Q: A tryptophan from far along the chain joins a site built mostly from one helix and the strands after it. The target is a DUF3291 domain-containing protein from Chloroflexota: MHLVSITRLRVRSVFLMPLFIWHALRTMAQAQRADGIVHIATRFEWGNVVWTKTIWRDAAAMKGYRNGGAHRLAMRLLAELCSEAAVTRWEQASPEPPSWATAHERLLRDGRLSHVKRPSPLHAAGHTAPATMQPGFAPPSPPVLS

The starting minibinder is: MKLIARVTLEYNRDSEEEAERVEREVLAVKIPALLEALANGLFGEPIEFSITKTLSPDGKRYTLVVEFKVDD

Predicted starting complex, target first:
Amino acid sequence: MHLVSITRLRVRSVFLMPLFIWHALRTMAQAQRADGIVHIATRFEWGNVVWTKTIWRDAAAMKGYRNGGAHRLAMRLLAELCSEAAVTRWEQASPEPPSWATAHERLLRDGRLSHVKRPSPLHAAGHTAPATMQPGFAPPSPPVLS
Amino acid sequence: MKLIARVTLEYNRDSEEEAERVEREVLAVKIPALLEALANGLFGEPIEFSITKTLSPDGKRYTLVVEFKVDD
Repeated sequence: MHLVSITRLRVRSVFLMPLFIWHALRTMAQAQRADGIVHIATRFEWGNVVWTKTIWRDAAAMKGYRNGGAHRLAMRLLAELCSEAAVTRWEQASPEPPSWATAHERLLRDGRLSHVKRPSPLHAAGHTAPATMQPGFAPPSPPVLS
Repeated sequence: MKLIARVTLEYNRDSEEEAERVEREVLAVKIPALLEALANGLFGEPIEFSITKTLSPDGKRYTLVVEFKVDD
């Protein structure tokens, strides 16, 4: 059984995005080299929202990565930099990556909040993601021409 | 999603040197795209980076397919 892990983060300020991206690049490089990683995808959306999905050969491989010191440090930094943080995980027989629409649905249904120091109203209210469409989940908006 | 770039990289599972090379090549795809997005004040249109890692049948070589996509 392959393990799927979905994380949705919102960085609380655009001015923190370069710092967030620096740390994200480091942690994703470690995931890329981890034993048992099959797929990594990162999606950047409007509103400083960053989605990550990872597919692991099995749950043990993911636990090995998750329990590493770099991941623990990243979780501390996440609590400082983000106003929203949620995760969901499931097992599936296929290594096929889920669509982002499936990731959003699963996060709403089964997701768990991660701790953040300065939660947004959405996070403080206990929601793992907005229920309504956001820019980037809707059909593409026509370009606004000036 | 519109595919902008796809790079296929291969390396020996047991070679740290090759793994480091591939890591740098992956960053060479990611960093310019992220800098462009930041310089333009964007994440108005979603962007996606992905890596798919497969192991050869003999267990000796990794293949990475790296993709950069933009929402259309």

How do they meet?

A: All structures and binding outcomes here are computed predictions, not measurements. The binder's second strand pairs with target V38 to F44, with binder E48 reaching that tryptophan, W100. The binder's helix lies against the target helix carrying L25 and R33. Each round mutates the incumbent, the best design so far.

Q: Binder E20 grazes target R33, L38 grazes target M17 and I21, and I47 pairs with target F44. Would E20D+L38I+I47M bind any differently?

A: Essentially no differently, by prediction, so the start stays. D20 gains a salt bridge to target R33, I38 loses contact, and M47 preserves the pairing.

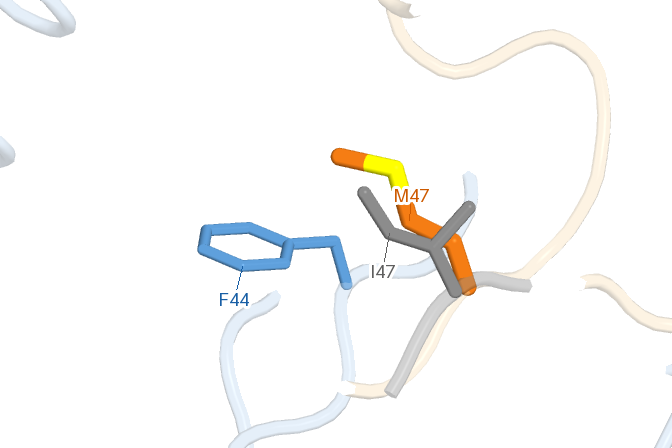
I47M beside target F44, with the old side chain gray, the new one orange and target residues blue. The close-ups each come from a single predicted structure, whose polar contacts are dashed; the description keeps to bonds found in a majority of the models.

Q: Binder K53 hydrogen-bonds to target Q32's backbone, L64 rests against that glutamine, and D71 forms a salt bridge with target R43. How does K53I+L64T+D71T change affinity?

A: It probably lowers it greatly. I53 keeps its strand pairing, but the hydrogen bond, the bridge and most of position 64's packing disappear. Any of these losses could matter.

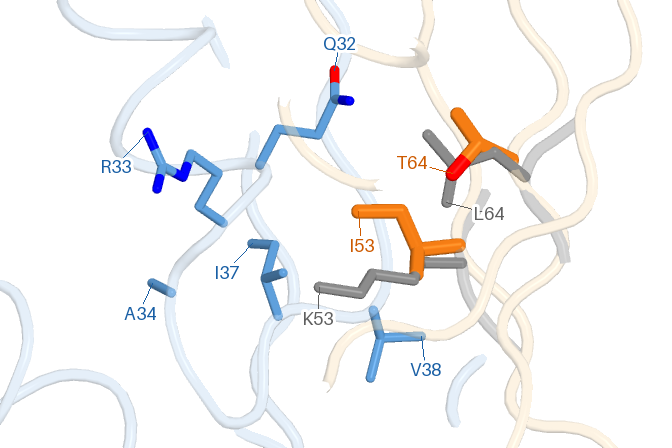
K53I and L64T beside target Q32, I37 and V38.

Q: Binder L27 grazes target L25, loop residue G44 has no steady contact, and E48 hydrogen-bonds to target W100. Where should L27M+G44A+E48D rank?

A: Far below the incumbent in predicted binding. D48 still holds target W100 and M27 rests on target L25, so the contacts don't explain it. Perhaps the loop needs glycine's flexibility.

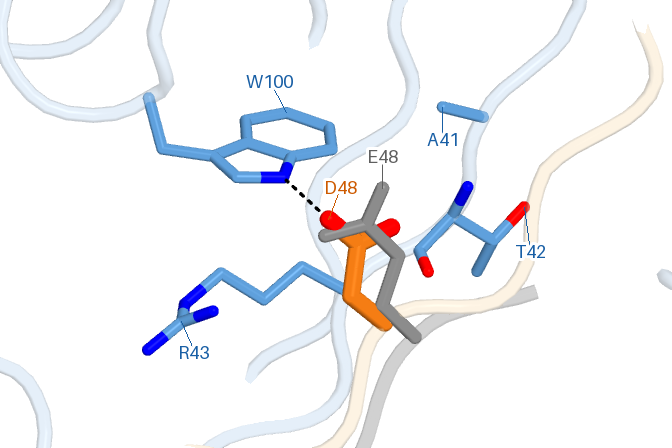
E48D beside target R43 and W100.

Q: Binder F43 grazes target W46, P46 lies against target R43 and G136, and F49 pairs with target T42. Would F43Q+P46A+F49N bind differently?

A: Yes, far more weakly by prediction, with no reliable placement on the target. Replacing two aromatics with polar residues may undermine the fold or the interface.

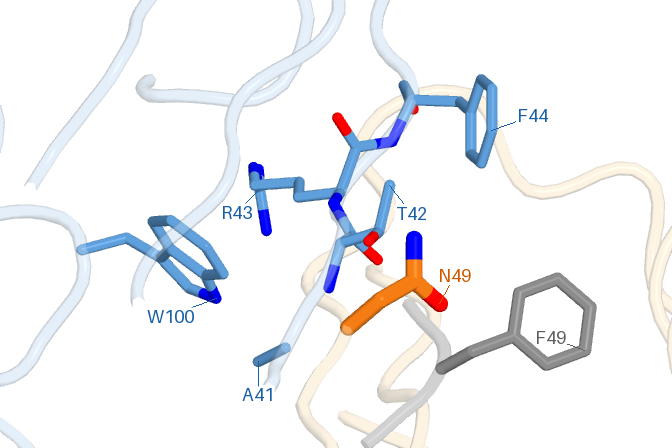
F49N laid onto the incumbent's pose, near target T42 and F44.

Q: Binder K30 leans on target L25, binder E45 has no steady partner, and D71 bridges to target R43. What does K30Q+E45N+D71E do to affinity?

A: It probably raises it, and this becomes the incumbent. Binder Q30 and E71 keep those contacts, while Y11 gains a hydrogen bond to target Q32, and E23 and V26 settle against target Q30 and A29. The helix may sit better, though no single mutation earns the credit.

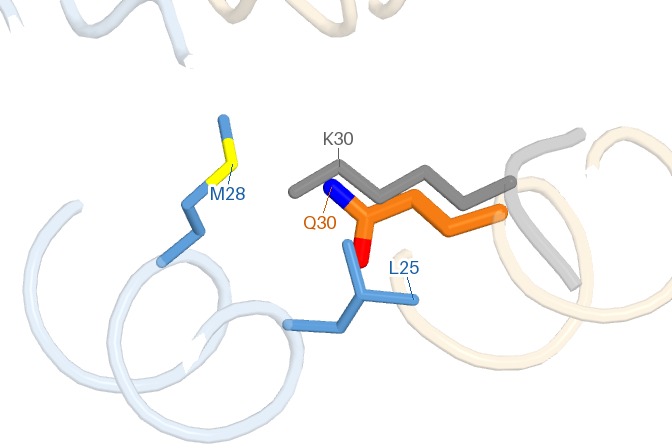
K30Q beside target L25 and M28.

Q: Binder P46 touches target R43 and E45, while N45 and L55 lack steady contacts. How does N45Y+P46D+L55I rank?

A: Below the incumbent, by prediction. Y45 reaches target P139 and D46 bridges to target R43, but also sits near target E45. Charge repulsion or losing proline's rigidity may outweigh the gains.

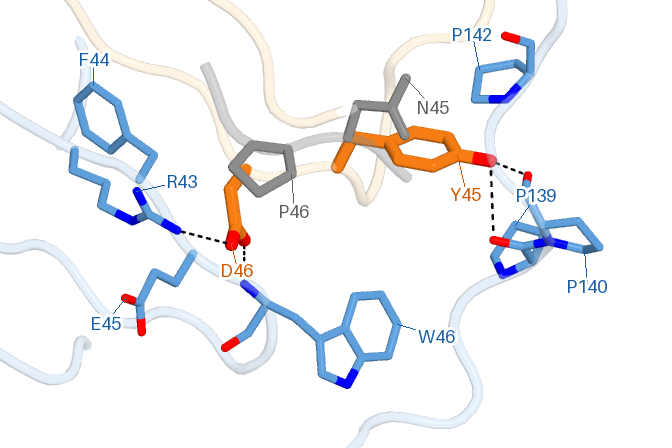
P46D and N45Y near target R43, E45 and P139.

Q: Binder I51 nestles against target M28 and Q32, K53 hydrogen-bonds to the backbone of target Q32 and A34, and G44 sits in the loop. Would G44W+I51S+K53Y alter binding?

A: Yes, predicted binding is much weaker. W44 reaches target P139, but the pose shifts, S51 loses the packing and Y53 loses lysine's hydrogen bonds. Strand pairing survives, which suggests it is insufficient alone.

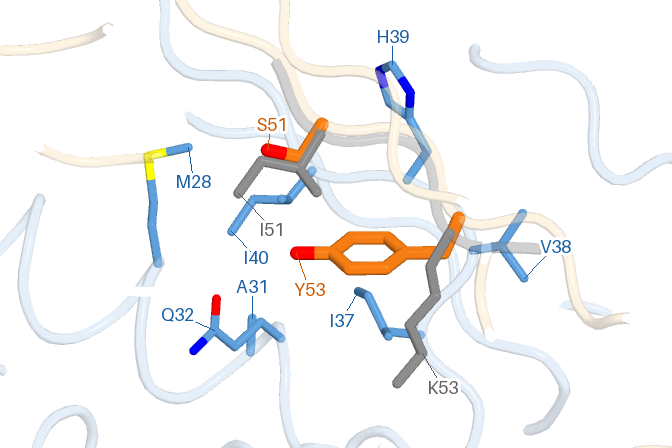
K53Y and I51S near target M28, Q32 and I37.

Q: Binder L27 lies across target L25, R26 and A29, E20 grazes target R33, and F43 has no steady contact. How does E20F+L27K+F43Q affect affinity?

A: It probably lowers it. F20 rests on target R33, but K27 only brushes target A29. That patch seems to prefer a hydrophobic partner, and losing binder F43 may also hurt.

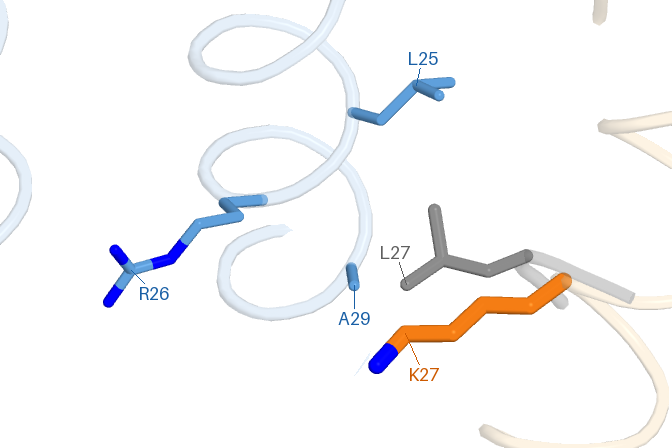
L27K beside target L25, R26 and A29.

Q: Binder I47 touches target F44, while K53 and L64 both engage target Q32. Where does I47L+K53F+L64F stand?

A: Far below the incumbent in the predictions, without a dependable pose. Two phenylalanines may crowd that glutamine, and neither offers lysine's side-chain hydrogen bonds.

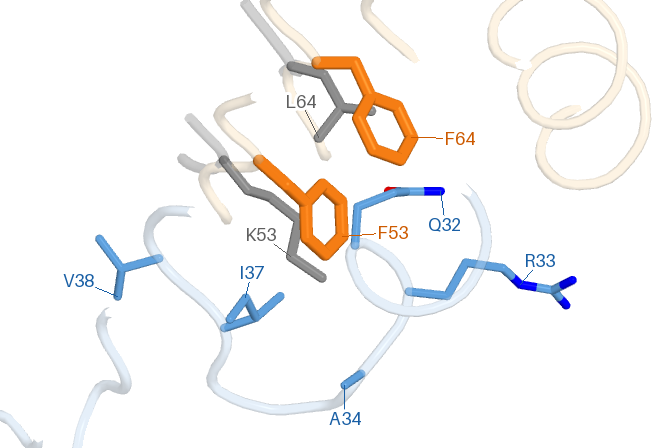
K53F and L64F laid onto the incumbent's pose, near target Q32 and I37.

Q: Binder F49 covers target L25, M28 and F44. Would changing it along with those two partners of target Q32, as F49N+K53M+L64H, make a difference?

A: Yes, much weaker binding is expected. The pose shifts, N49 keeps only its backbone pairing, and M53 loses lysine's hydrogen bonds, although H64 still touches target Q32. Both losses plausibly contribute.

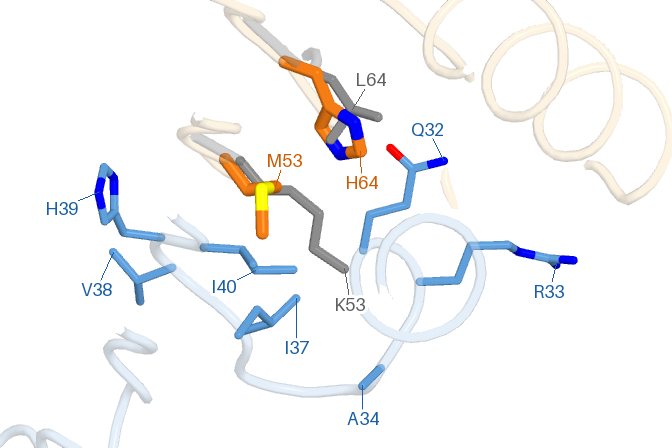
K53M and L64H near target Q32, I37 and H39.

Q: Binder L9, in the first strand, has no steady contact, E20 grazes target R33, and I47 lies against target F44. How does L9I+E20D+I47M change affinity?

A: It probably raises it, giving a new incumbent. D20 bridges to target R33, M47 keeps isoleucine's contacts, and I9 stays off the interface. E20D+I47M brought no gain alongside L38I, so the difference may lie in I9, in keeping L38, or in the mutations adopted since.

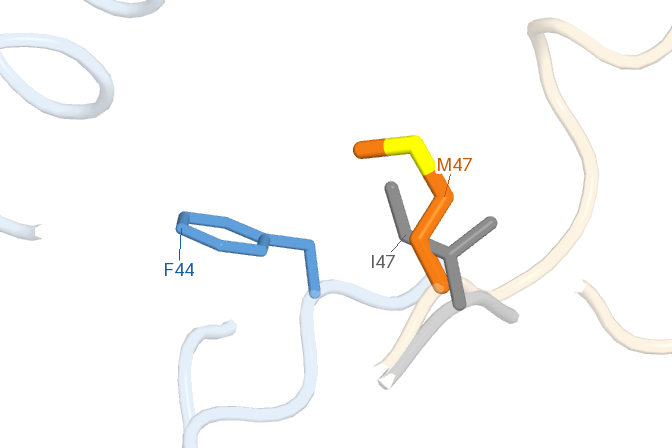
I47M beside target F44.

Q: Binder K2 and A5, in the first strand, and A39, in the helix, make no steady target contact. How should K2L+A5R+A39R rank?

A: Far below the incumbent, with no trustworthy pose predicted. Bulky, charged arginines in place of alanines may disrupt the binder's own fold.

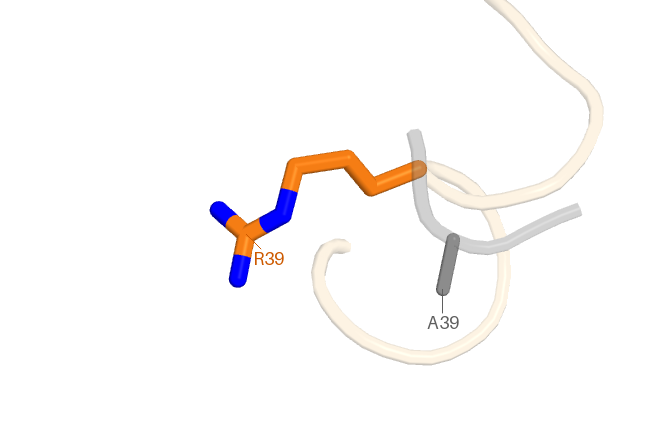
A39R laid onto the incumbent's pose, with no target residue close enough to draw.

Q: Binder M47 rests on target F44, while E48 and T52 hydrogen-bond to target W100 and H39, respectively. Would M47V+E48I+T52S bind differently?

A: Yes, more weakly, as modelled. S52 keeps its hydrogen bond, but I48 touches target W100 without one, and V47 retains only backbone pairing. Valine may be too short, and isoleucine lacks a polar group.

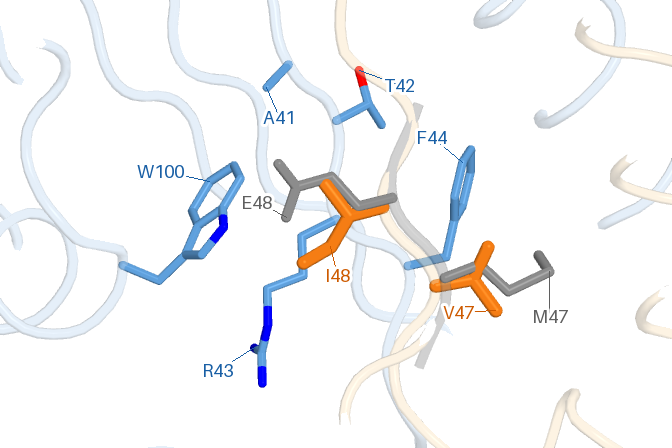
E48I and M47V near target R43, F44 and W100.

Q: Binder A19, V22 and G44 just brush target R33, Q32 and W46, respectively. What does A19D+V22Y+G44T do to affinity?

A: It probably lowers it sharply. D19 bridges to target R33 as binder E16 loses its own bridge, and Y22 and T44 make only glancing contact. The acids may compete, or the larger residues may strain the binder.

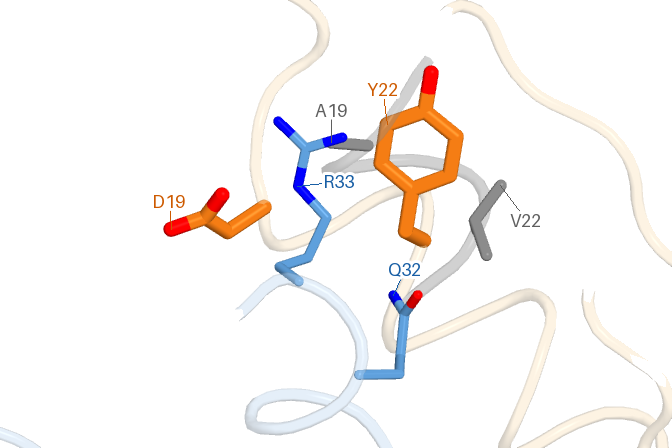
A19D and V22Y near target Q32 and R33, with the old binder laid onto the new pose.

Q: Binder D20, E48 and L64 engage target R33, W100 and Q32, respectively. Where does D20A+E48A+L64S rank?

A: Far below the incumbent in computed binding. Those contacts vanish and the pose shifts, presumably because the small replacements cannot supply the charge or reach.

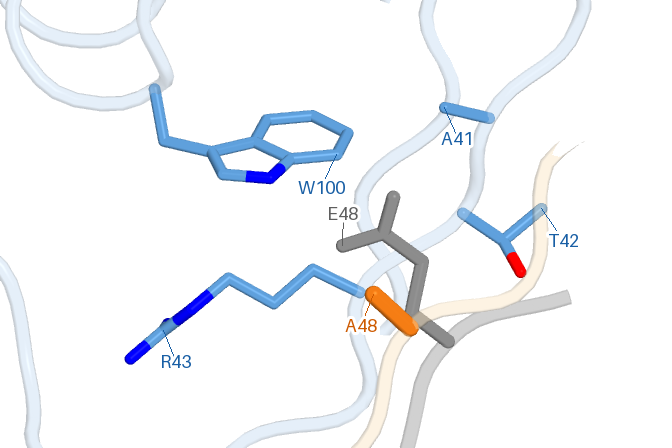
E48A near target T42 and W100.

Q: Binder M1 grazes target R43, F49 covers target L25, M28 and F44, and I51 touches target M28 and Q32. Would M1D+F49N+I51F change binding?

A: Yes, it is predicted to be far weaker. F51 keeps its partners, D1 loses contact, and N49 gives up target L25 and F44. Every variant carrying F49N fares badly, suggesting the ring matters, though none isolates it.

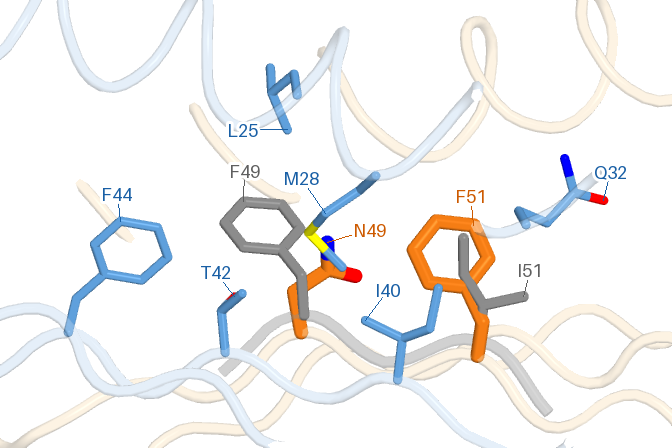
I51F and F49N near target L25, M28, Q32 and F44.

Q: Binder R13 brushes target D35, E16 bridges to target R33, and E48 holds target W100. How does R13K+E16Q+E48R affect affinity?

A: It probably lowers it greatly, and no reliable pose emerges. Removing an acid near target R33 and adding positive charge near target R43 may spoil the electrostatic match.

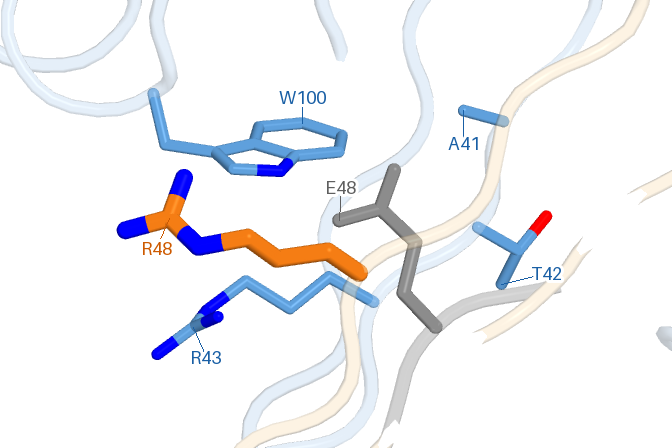
E48R laid onto the incumbent's pose, near target R43 and W100.

Q: Binder N45 skims target F44 and W46, while E48 and K53 hydrogen-bond to target W100 and Q32. How does N45F+E48F+K53Y rank?

A: Far below the incumbent by prediction, with its placement uncertain. The rings likely cannot reproduce the polar contacts at either end of the strand.

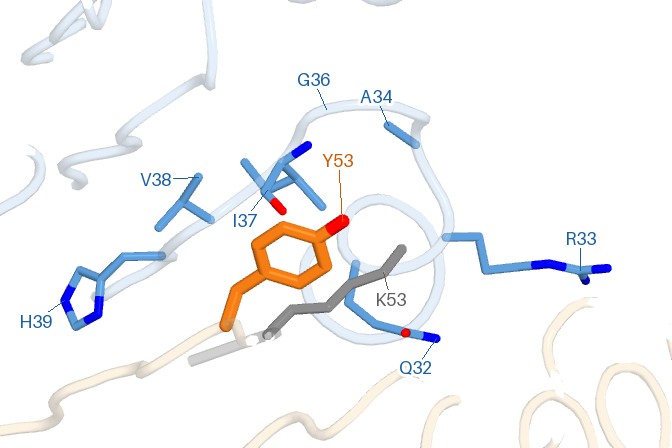
K53Y laid onto the incumbent's pose, near target Q32, I37 and V38.

Q: Binder T8 has no steady contact, D20 bridges to target R33, and V26 touches target A29. Would T8V+D20E+V26A bind differently?

A: Yes, weaker binding is expected. E20 merely grazes target R33, A26 loses contact, and binder L27 leaves target R26 and A29. Aspartate seems better placed for the bridge, and valine may help seat the helix.

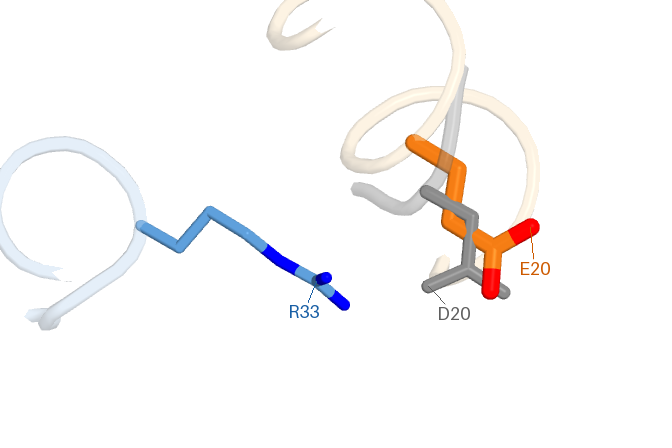
D20E beside target R33.

Q: Which design comes out best overall?

A: The one carrying L9I+E20D+K30Q+E45N+I47M+D71E, which is predicted to bind better than the start and has a confidently modelled interface: MKLIARVTIEYNRDSEEEADRVEREVLAVQIPALLEALANGLFGNPMEFSITKTLSPDGKRYTLVVEFKVED

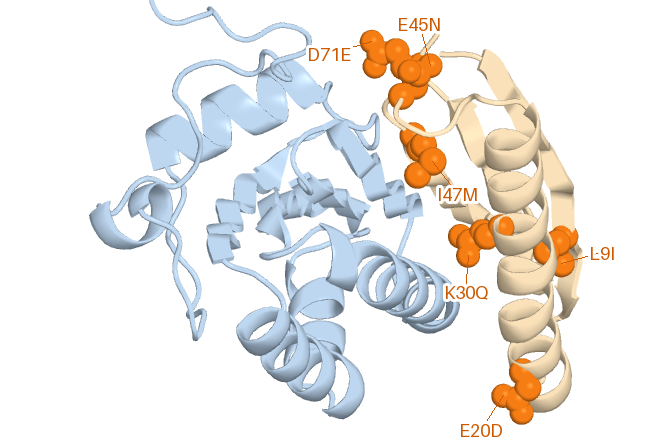
The final complex, with the target pale blue, the binder pale orange and side chains that differ from the start as orange spheres.

Q: What does this target want from a binder?

A: The mutations come in groups, so individual preferences are inferences. The predictions favor a strand paired with target V38 to F44, carrying methionine or isoleucine at binder position 47, phenylalanine at 49 and a hydrophobic residue at 51 to cover target F44, L25 and M28. They also favor binder E48 for target W100, and binder K53 and L64 around target Q32.

On the binder's helix, they favor acidic E16, D20 and E23 around target R33, with hydrophobic V26 and L27 against target A29. They disfavor variants with polar residues at binder 49 or 51, aromatic or hydrophobic replacements for K53, or substitutions of E48. They also favor keeping binder G44, A5 and A39 small, although these make little or no contact with the target.